The target is a ComF family protein from Bacillota.

Target sequence: MNKLYESSRQWPEAVLRLLYPPRCLICRKVLAASDPPGSPCCRKCQAEVPLAGLYCPWCGCFYRGPGECCPNSGPLRALFALFFYQGEWRKMLHRLKYQGQRQLTRPLGNWLGTALLGTGWALDMVVFIPQHPRKTLHRGYNQSQLIARQVAQALKLPLIPALEKIADTPSQTGLSRNERQKNIVGTFALLKALPPGKTVLLIDDIYTTGATMKEAAAVLSRSRVKVYGAVAAFQAHT

Starting binder sequence: SNEERVKKLVKEMSIEDLEIFEELLRKRLLDNGYEYDKDGNLLRDITGGPNGIDPDKDPESYEISRMLKFVVDLLKERRAQ

This is the structural model for those sequences.
Amino acid sequence: MNKLYESSRQWPEAVLRLLYPPRCLICRKVLAASDPPGSPCCRKCQAEVPLAGLYCPWCGCFYRGPGECCPNSGPLRALFALFFYQGEWRKMLHRLKYQGQRQLTRPLGNWLGTALLGTGWALDMVVFIPQHPRKTLHRGYNQSQLIARQVAQALKLPLIPALEKIADTPSQTGLSRNERQKNIVGTFALLKALPPGKTVLLIDDIYTTGATMKEAAAVLSRSRVKVYGAVAAFQAHT
Amino acid sequence: SNEERVKKLVKEMSIEDLEIFEELLRKRLLDNGYEYDKDGNLLRDITGGPNGIDPDKDPESYEISRMLKFVVDLLKERRAQ
């Protein structure tokens, strides 16, 4: 019965596919009938991504649970990543980050949030890595914030703008020796105090060395919160 | 032109087929973060864009939005007769 009803909708669906063929989120190729139905990615791109998983913030190794790959992992208790930062996946994130394709944040963030439901983490709120105001003026959006919005929606958690980026000044000309020592001050500041004892999910688009997320997690931990990390892409270390 | 051929094809749809086509167009736009009101005007850009769909950054969604407006207006015309 349902298949007969679905058959009767063939003409409008055929016209839609002819005019606006669906494309792989990652590589942009037109999705073929042989690609997994309902998937945002073609078969090739899906086969090239490892499944979502937990990674140690210190060594980058995959592990099953929080905290027990490396001793003293710091304020970032665990990291969840959706895929490795390589190949066509890297190119897709480049389009989001540098070519203004912010529409990619909705399917990407929904995918990440849905995958995070499987972790069993007891989370209270979602926070994101902030962008410096000058970059917001130039780029027009913060991709990590947009991803985090969709993650918060999928997890049914509040999205909290808890952090601001204070400085990102690479030029040091004109600074005194005292001023240069003060430039060791952290990149982030706490914009909004968080209730002690809560568990925070910190969102960014890419995890490479982890310096950004580890620094942000340290700032958040001043409110005596537990911090878990999640990113779309993880750059594996050898 | 190809745009005129496409509009001819859509105009040949029944009211029932046009209603299904409208639903499908709306789903495609929503999947990309664009919610439209019943008149075919942008209600909400969930991605936070300032002025609707940028045709240079998201040309597919831009063209789908134009087709949605065409279908909405066509349905209004046919239902008024």
């Amino acid at each position: 019965m349902n298949k007969l009803y679905e058959s009767s909708r063939q003409w409008p669906e055929a016209v839609l596919r002819l005019l606006y063929p669906p494309r792989c989120l990652i590589c942009r190729k037109v999705l073929a009938a042989s690609d997994p139905p309902g998937s945002p990615c073609c078969r090739k791109c899906q086969a090239e991504v490892p499944l979502a998983g937990l990674y140690c913030p210190w060594c980058g190794c995959f592990y099953r649970g929080p905290g027990e790959c490396c001793p003293n992992s710091g304020p970032l208790r665990a990291l969840f990543a959706l895929f490795f930062y390589q190949g066509e996946w890297r190119k897709m994130l480049h389009r989001l980050k540098y070519q203004g394709q912010r529409q990619l944040t909705r399917p990407l963030g929904n995918w990440l949030g849905t995958a995070l439901l499987g972790t069993g983490w007891a989370l209270d709120m979602v926070v994101f890595i902030p962008q410096h105001p000058r970059k917001t003026l130039h780029r027009g959006y913060n991709q990590s914030q947009l991803i985090a919005r969709q993650v918060a929606q999928a997890l049914k958690l509040p999205l909290i703008p808890a952090l601001e980026k204070i400085a990102d000044t690479p030029s040091q000309t004109g600074l005194s020796r005292n001023e240069r020592q003060k430039n060791i001050v952290g990149t982030f500041a706490l914009l909004k105090a968080l209730p002690p004892g809560k568990t925070v999910l910190l969102i960014d688009d890419i995890y490479t060395t982890g310096a950004t997320m580890k620094e942000a997690a340290a700032v958040l931990s001043r409110s005596r919160v537990k911090v878990y990390g999640a990113v779309a892409a993880f750059q594996a270390h050898t | 032109s190809n745009e005129e051929r496409v509009k001819k094809l859509v105009k040949e749809m029944s009211i029932e087929d046009l209603e299904i086509f409208e639903e499908l167009l709306r789903k495609r736009l929503l999947d990309n973060g664009y919610e439209y009101d019943k008149d075919g005007n942008l209600l909400r850009d969930i991605t936070g864009g300032p002025n609707g769909i940028d045709p240079d950054k998201d040309p597919e969604s831009y063209e789908i939005s134009r087709m949605l407006k065409f279908v909405v207006d066509l349905l209004k015309e046919r239902r008024a007769q």

All structures and binding effects described here are computed, and none has been measured.

The first step makes the mutations F21→N, L25→D and Y34→F in the starting minibinder, which serves as the template. On its second helix, F21 rests against target P12, V15 and L16, and L25 against L16 and Y20, while Y34, on a strand, grazes Q103. Predicted binding is essentially unchanged, and the template stays. The binder takes a different pose, however, with N21 hydrogen-bonding to the backbone of target A193, D25 pairing with K192, and F34 making no lasting contact. The tie therefore does not show that the original hydrophobic patch accepts polar residues.

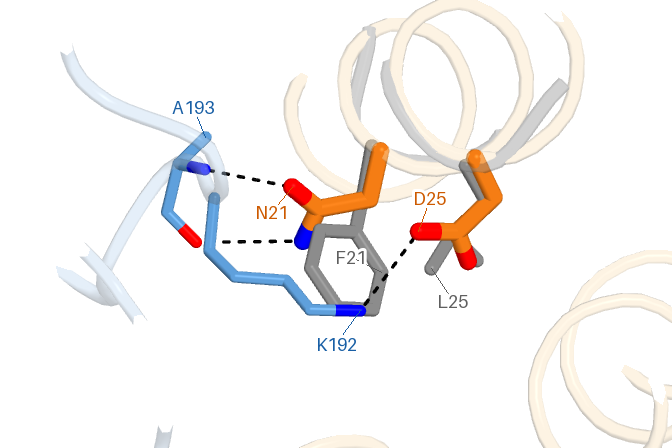
F21→N and L25→D near target K192 and A193, with the old binder laid onto the new pose, old side chains gray, new ones orange and target residues blue. Dashes in these pictures mark polar contacts in a single prediction; the discussion ignores those that don't recur across predictions.

Next come G33→K, G49→Q and E63→Q, at binder positions that only brush target R106, R102 and Y20, respectively. The variant is a much poorer predicted binder. In a shifted pose, K33 lies against target L146 but brings its positive charge near R149, Q49 finds no stable partner, and Q63 contacts Y20. Binder R28 loses its hydrogen bond to the Y20 backbone. Charge repulsion may contribute, as may replacing flexible loop glycines, but the causes cannot be separated.

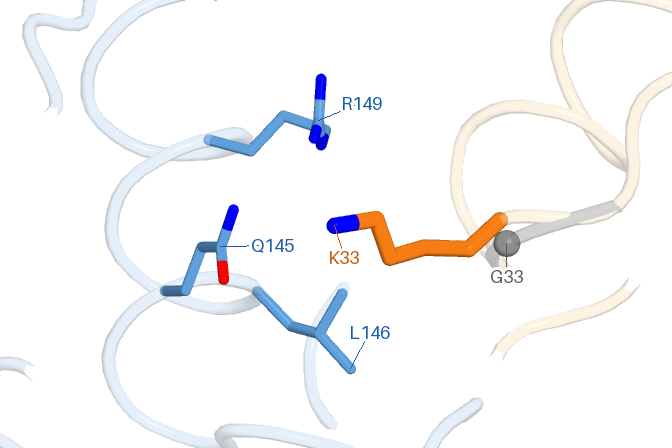
G33→K beside target Q145, L146 and R149, with the old binder laid onto the new pose.

The third step combines I20→T, R28→K and T47→F. Binder I20 touches target R9 and P12, R28 meets L16 and the backbone of Y20, and loop residue T47 leans on R102. By the model, the variant is about as likely to bind as the template, and it is not kept. T20 retains only P12, and K28 stays on L16 but sits near the like charge of R106. F47 reaches target Q145, L146 and R149, a gain that may offset the losses.

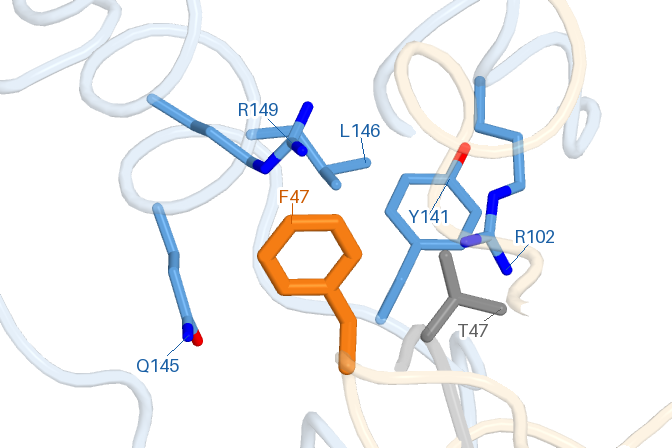
T47→F among target R102, Y141, Q145, L146 and R149, with the old binder laid onto the new pose.

M13→F and D17→Q alter the loop before the binder's second helix and the start of that helix, where M13 touches target V15 and D17 touches P12. Predicted binding is stronger, and this design becomes the template. F13 spreads across target W11, P12 and V15, while Q17 remains on P12. An aromatic ring plausibly covers this nonpolar surface better than methionine, and glutamine removes a charge from its edge, although neither mutation is tested alone.

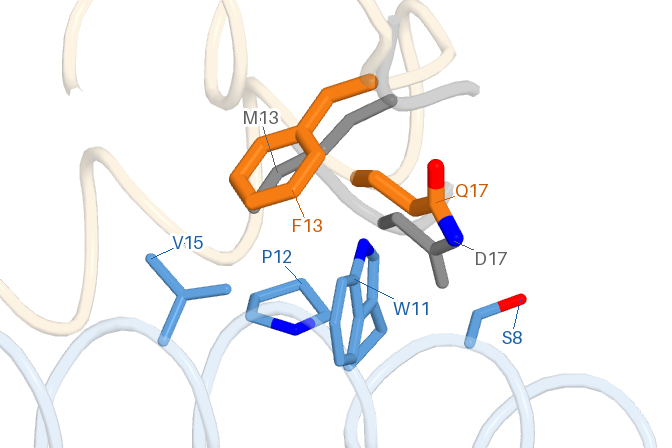
M13→F and D17→Q with target S8, W11, P12 and V15.

The fifth step is I64→T alone, in the binder's third helix, where the isoleucine lies against target Y20. The model rates the variant more likely to bind, so the mutation is carried forward. Position 64 now hydrogen-bonds to Y20 through both its side chain and its backbone. The pose shifts, and binder K27 gains a hydrogen bond to target Q153, while binder L25 and R28 give up earlier contacts with Y20. The benefit may come from the new hydroxyl, from the reseating of the binder, or from both.

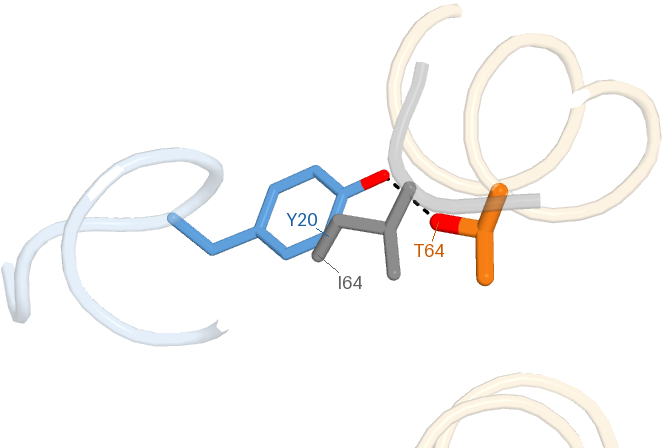
I64→T next to target Y20.

L24→F, L30→E and N32→Y all fall in the binder's second helix. L24 covers target P12, E13 and L16, and L30 rests on R149. N32 contacts R102 and Q103 and hydrogen-bonds to R106. There is no appreciable change in predicted binding, and the template stands. F24 keeps the leucine's partners, whereas E30 hardly reaches R149. Y32 preserves a backbone hydrogen bond to R102 and lies against R106 instead of bonding to it, apparently an even trade overall.

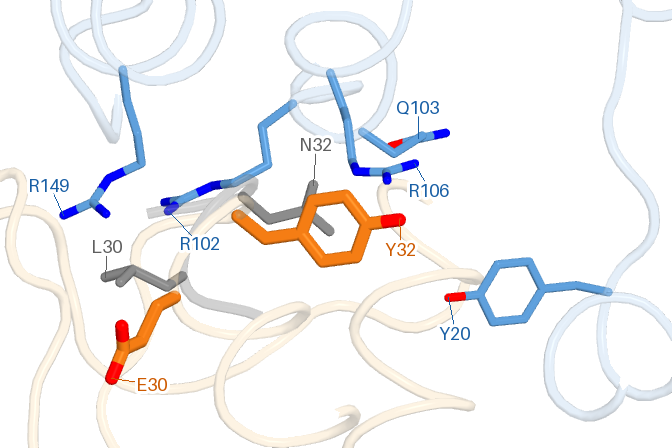
N32→Y and L30→E with target Y20, R102, Q103, R106 and R149.

The seventh step pairs Y34→D with G48→M. In the current pose, binder Y34 both lies against target R102 and hydrogen-bonds to it, while G48 skims T136. Predicted binding is reduced. D34 forms a salt bridge with R102, but M48 has no consistent partner, and binder I46 and T47 lose hydrogen bonds to target Q145 and N142. The loop may need its glycine to sit properly, or the salt bridge may be a poor substitute for the tyrosine ring.

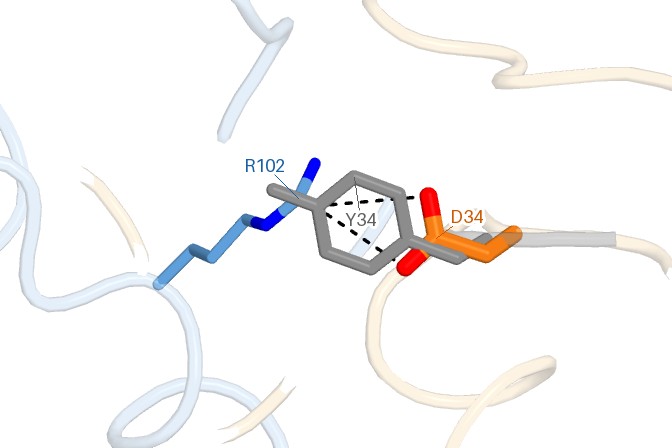
Y34→D facing target R102.

L30→E is then tried by itself, replacing the leucine that rests on target R149. Predicted binding holds level, and the mutation is left behind. E30 makes only glancing contact with the arginine, and binder D31 loses its salt bridge to R149 while settling against Q150. An acid placed near a positive residue does not necessarily pair with it.

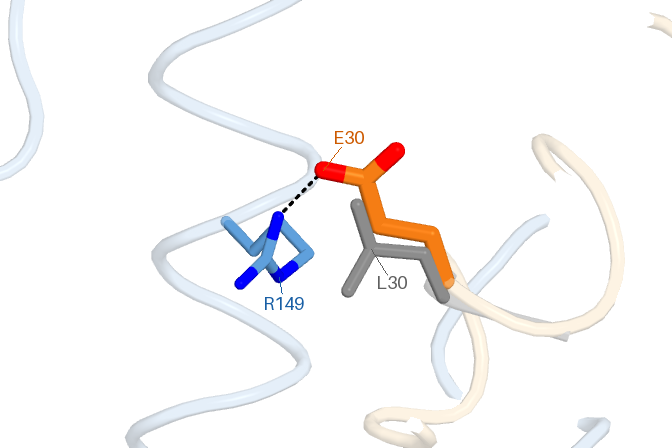
L30→E beside target R149.

In the ninth step, N2→R accompanies N32→Y. Binder N2 just reaches target L18 and L19, and N32 sits among R102, Q103 and R106. The result is neither a better nor a poorer predicted binder, so the template is retained. R2 lies on L19 but approaches the like charge of target R23. Y32 again exchanges the hydrogen bond to R106 for packing, and binder D31 replaces E60 as the salt-bridge partner of R106. The contacts seem to be rearranged without net gain.

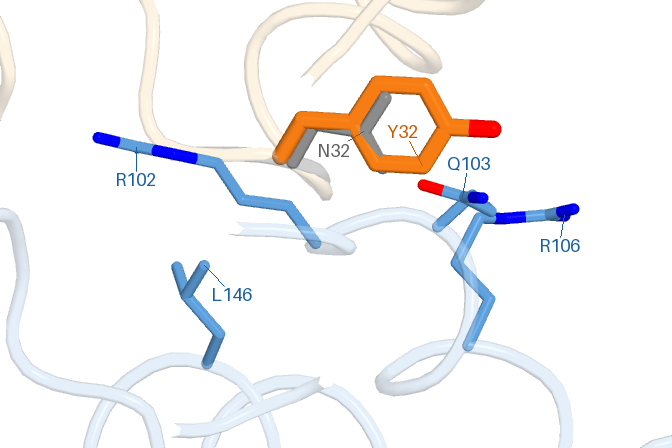
N32→Y among target R102, Q103, R106 and L146.

I20→R, R28→D and D31→W follow. Binder I20 contacts target S8, R9 and P12, and R28 lies against Y20 and R106. D31 touches R106, pairs with R149, and hydrogen-bonds to Q150 and Q153. Predicted binding is far weaker, even though R20 forms a salt bridge with target E13 and D28 forms one with R106. W31 stays against R106, Q150 and Q153 but makes none of the aspartate's polar bonds, and binder E23 loses its pairing with R9. Since the bridge to R149 was lost harmlessly with L30→E, the glutamine hydrogen bonds or the packing at positions 20 and 28 are likelier explanations.

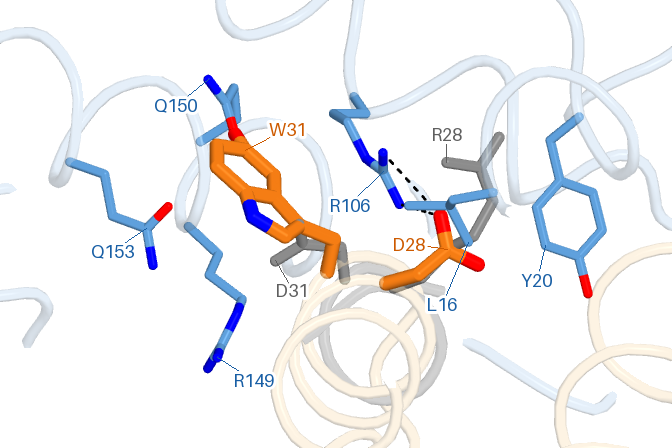
D31→W and R28→D with target L16, Y20, R106, R149, Q150 and Q153.

The eleventh step joins N2→R, at the fringe of target L18 and L19, with L30→E, at the contact with R149. The model finds binding about as likely as before, and neither mutation is adopted. R2 remains marginal, the backbone of E30 hydrogen-bonds to R149, and binder D31 again loses its bridge to that arginine. Both mutated positions appear tolerant.

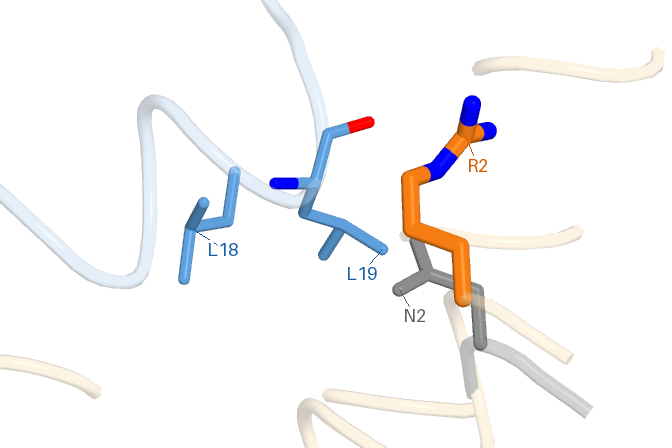
N2→R near target L18 and L19.

N2→Q and R28→G replace the binder asparagine that brushes target L18 and L19 and the arginine that lies along Y20 and R106. This variant is less likely to bind, by the model. Q2 is still peripheral, and G28 scarcely touches R106. Because position 2 has accepted arginine, the missing side chain at 28 is the more probable cause, suggesting that its packing is worth more than relief from the neighboring positive charge.

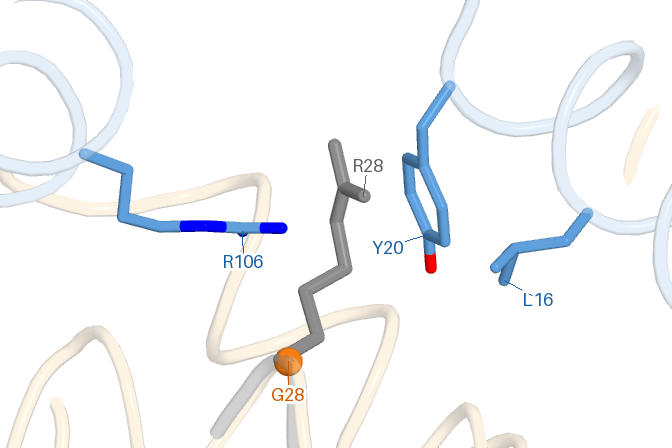
R28→G with target L16, Y20 and R106.

The thirteenth step brings together L24→F, T64→Y and D73→K. Binder L24 covers target P12, E13 and L16, T64 hydrogen-bonds to Y20, and D73 has no regular contact. Predicted binding is improved, and the variant becomes the template. F24 lies on target R9 and P12, Y64 extends over L16, L19 and Y20, and K73 still has no target partner. Binder F13 withdraws from P12 and V15 as Q17 gains W11. Broader hydrophobic coverage by Y64 may outweigh the threonine's hydrogen bonds, particularly as L24→F brought no gain in its earlier combination, but no variant isolates the effect.

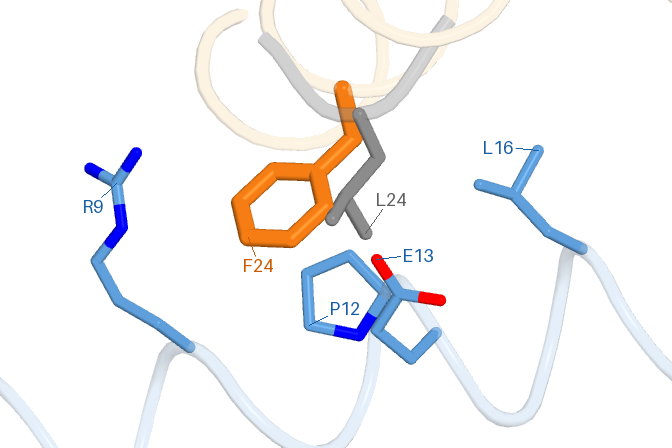
L24→F with target R9, P12, E13 and L16.

V6→F and E63→L change the binder's first and third helices. V6 nestles against target L18 and L19, while E63 only skirts L19 and Y20. The model makes this design much less likely to bind. F6 keeps L19 but loses L18, L63 remains marginal, and binder E23 no longer pairs with target R9. The ring may be too bulky for the valine's place, though E63 has now been replaced in two sharply poorer variants, for which its sparse contacts offer no explanation.

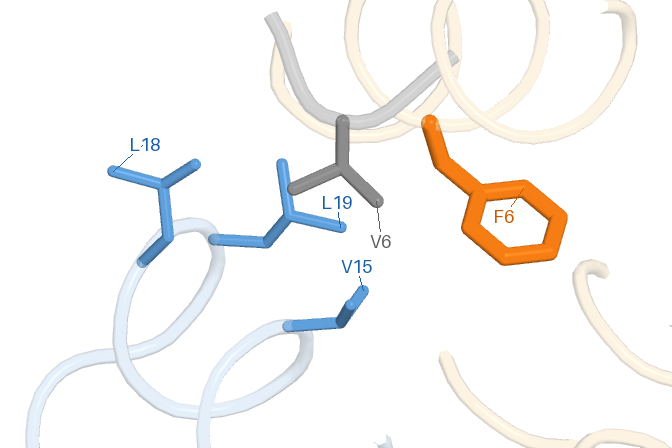
V6→F beside target V15, L18 and L19.

The fifteenth step makes Y34→E, K57→L and E60→L. Binder Y34 engages target R102, and K57 touches G100 and hydrogen-bonds through its backbone to Q103. E60 lies against Y20 and Q103 and pairs with R106. Predicted binding is greatly reduced. The model cannot place the binder with confidence, so no new contacts can be assigned. Disrupting several interactions with one polar region at once is a plausible cause.

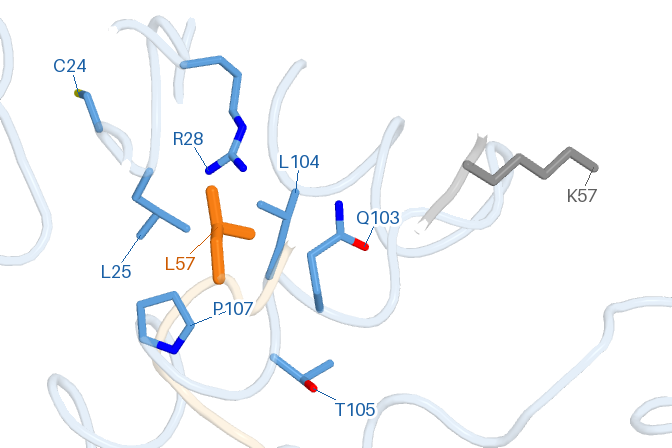
K57→L with target C24, L25, R28, Q103, L104, T105 and P107, the variant laid onto the earlier design's pose.

The best design is the template from the thirteenth step, carrying M13→F, D17→Q, L24→F, I64→Y (by way of threonine) and D73→K. It is a far better predicted binder than the start, with a confidently modelled interface.

Final binder sequence: SNEERVKKLVKEFSIEQLEIFEEFLRKRLLDNGYEYDKDGNLLRDITGGPNGIDPDKDPESYEYSRMLKFVVKLLKERRAQ

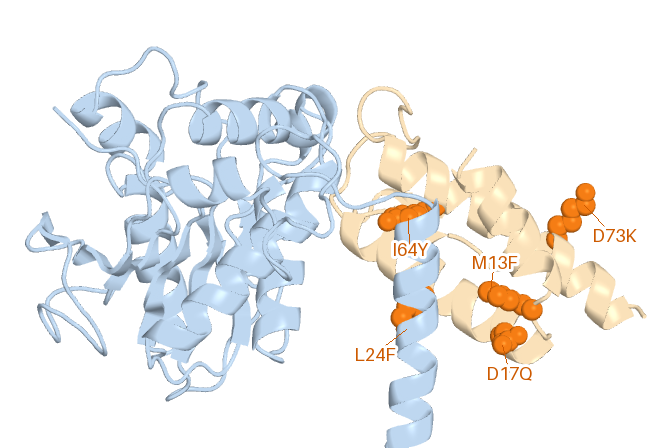
The whole final complex, with the target pale blue, the binder pale orange and side chains that differ from the start as orange spheres.

The predictions favor a binder that covers the target's hydrophobic stretch from W11 to Y20 while supplying polar partners to the arginines and glutamines nearby. On the hydrophobic side, they favor aromatic residues at binder positions 13, 21, 24 and 64, a compact valine at 6, leucine at 25 and a neutral glutamine at 17. On the polar side, the preferred design keeps a long side chain at 28, D31 for target Q150 and Q153, Y34 for R102, K57 by G100 and Q103, and the acids E23 and E60 for R9 and R106. Binder positions 2, 30 and 32 appear more forgiving.

The model's results argue against replacing the loop glycines at 33, 48 and 49 or the glutamate at 63, adding bulk at 6, or trading established packing and hydrogen bonds for a new salt bridge. Most of these preferences come from combined mutations, so they are firmer for groups of residues than for any single position.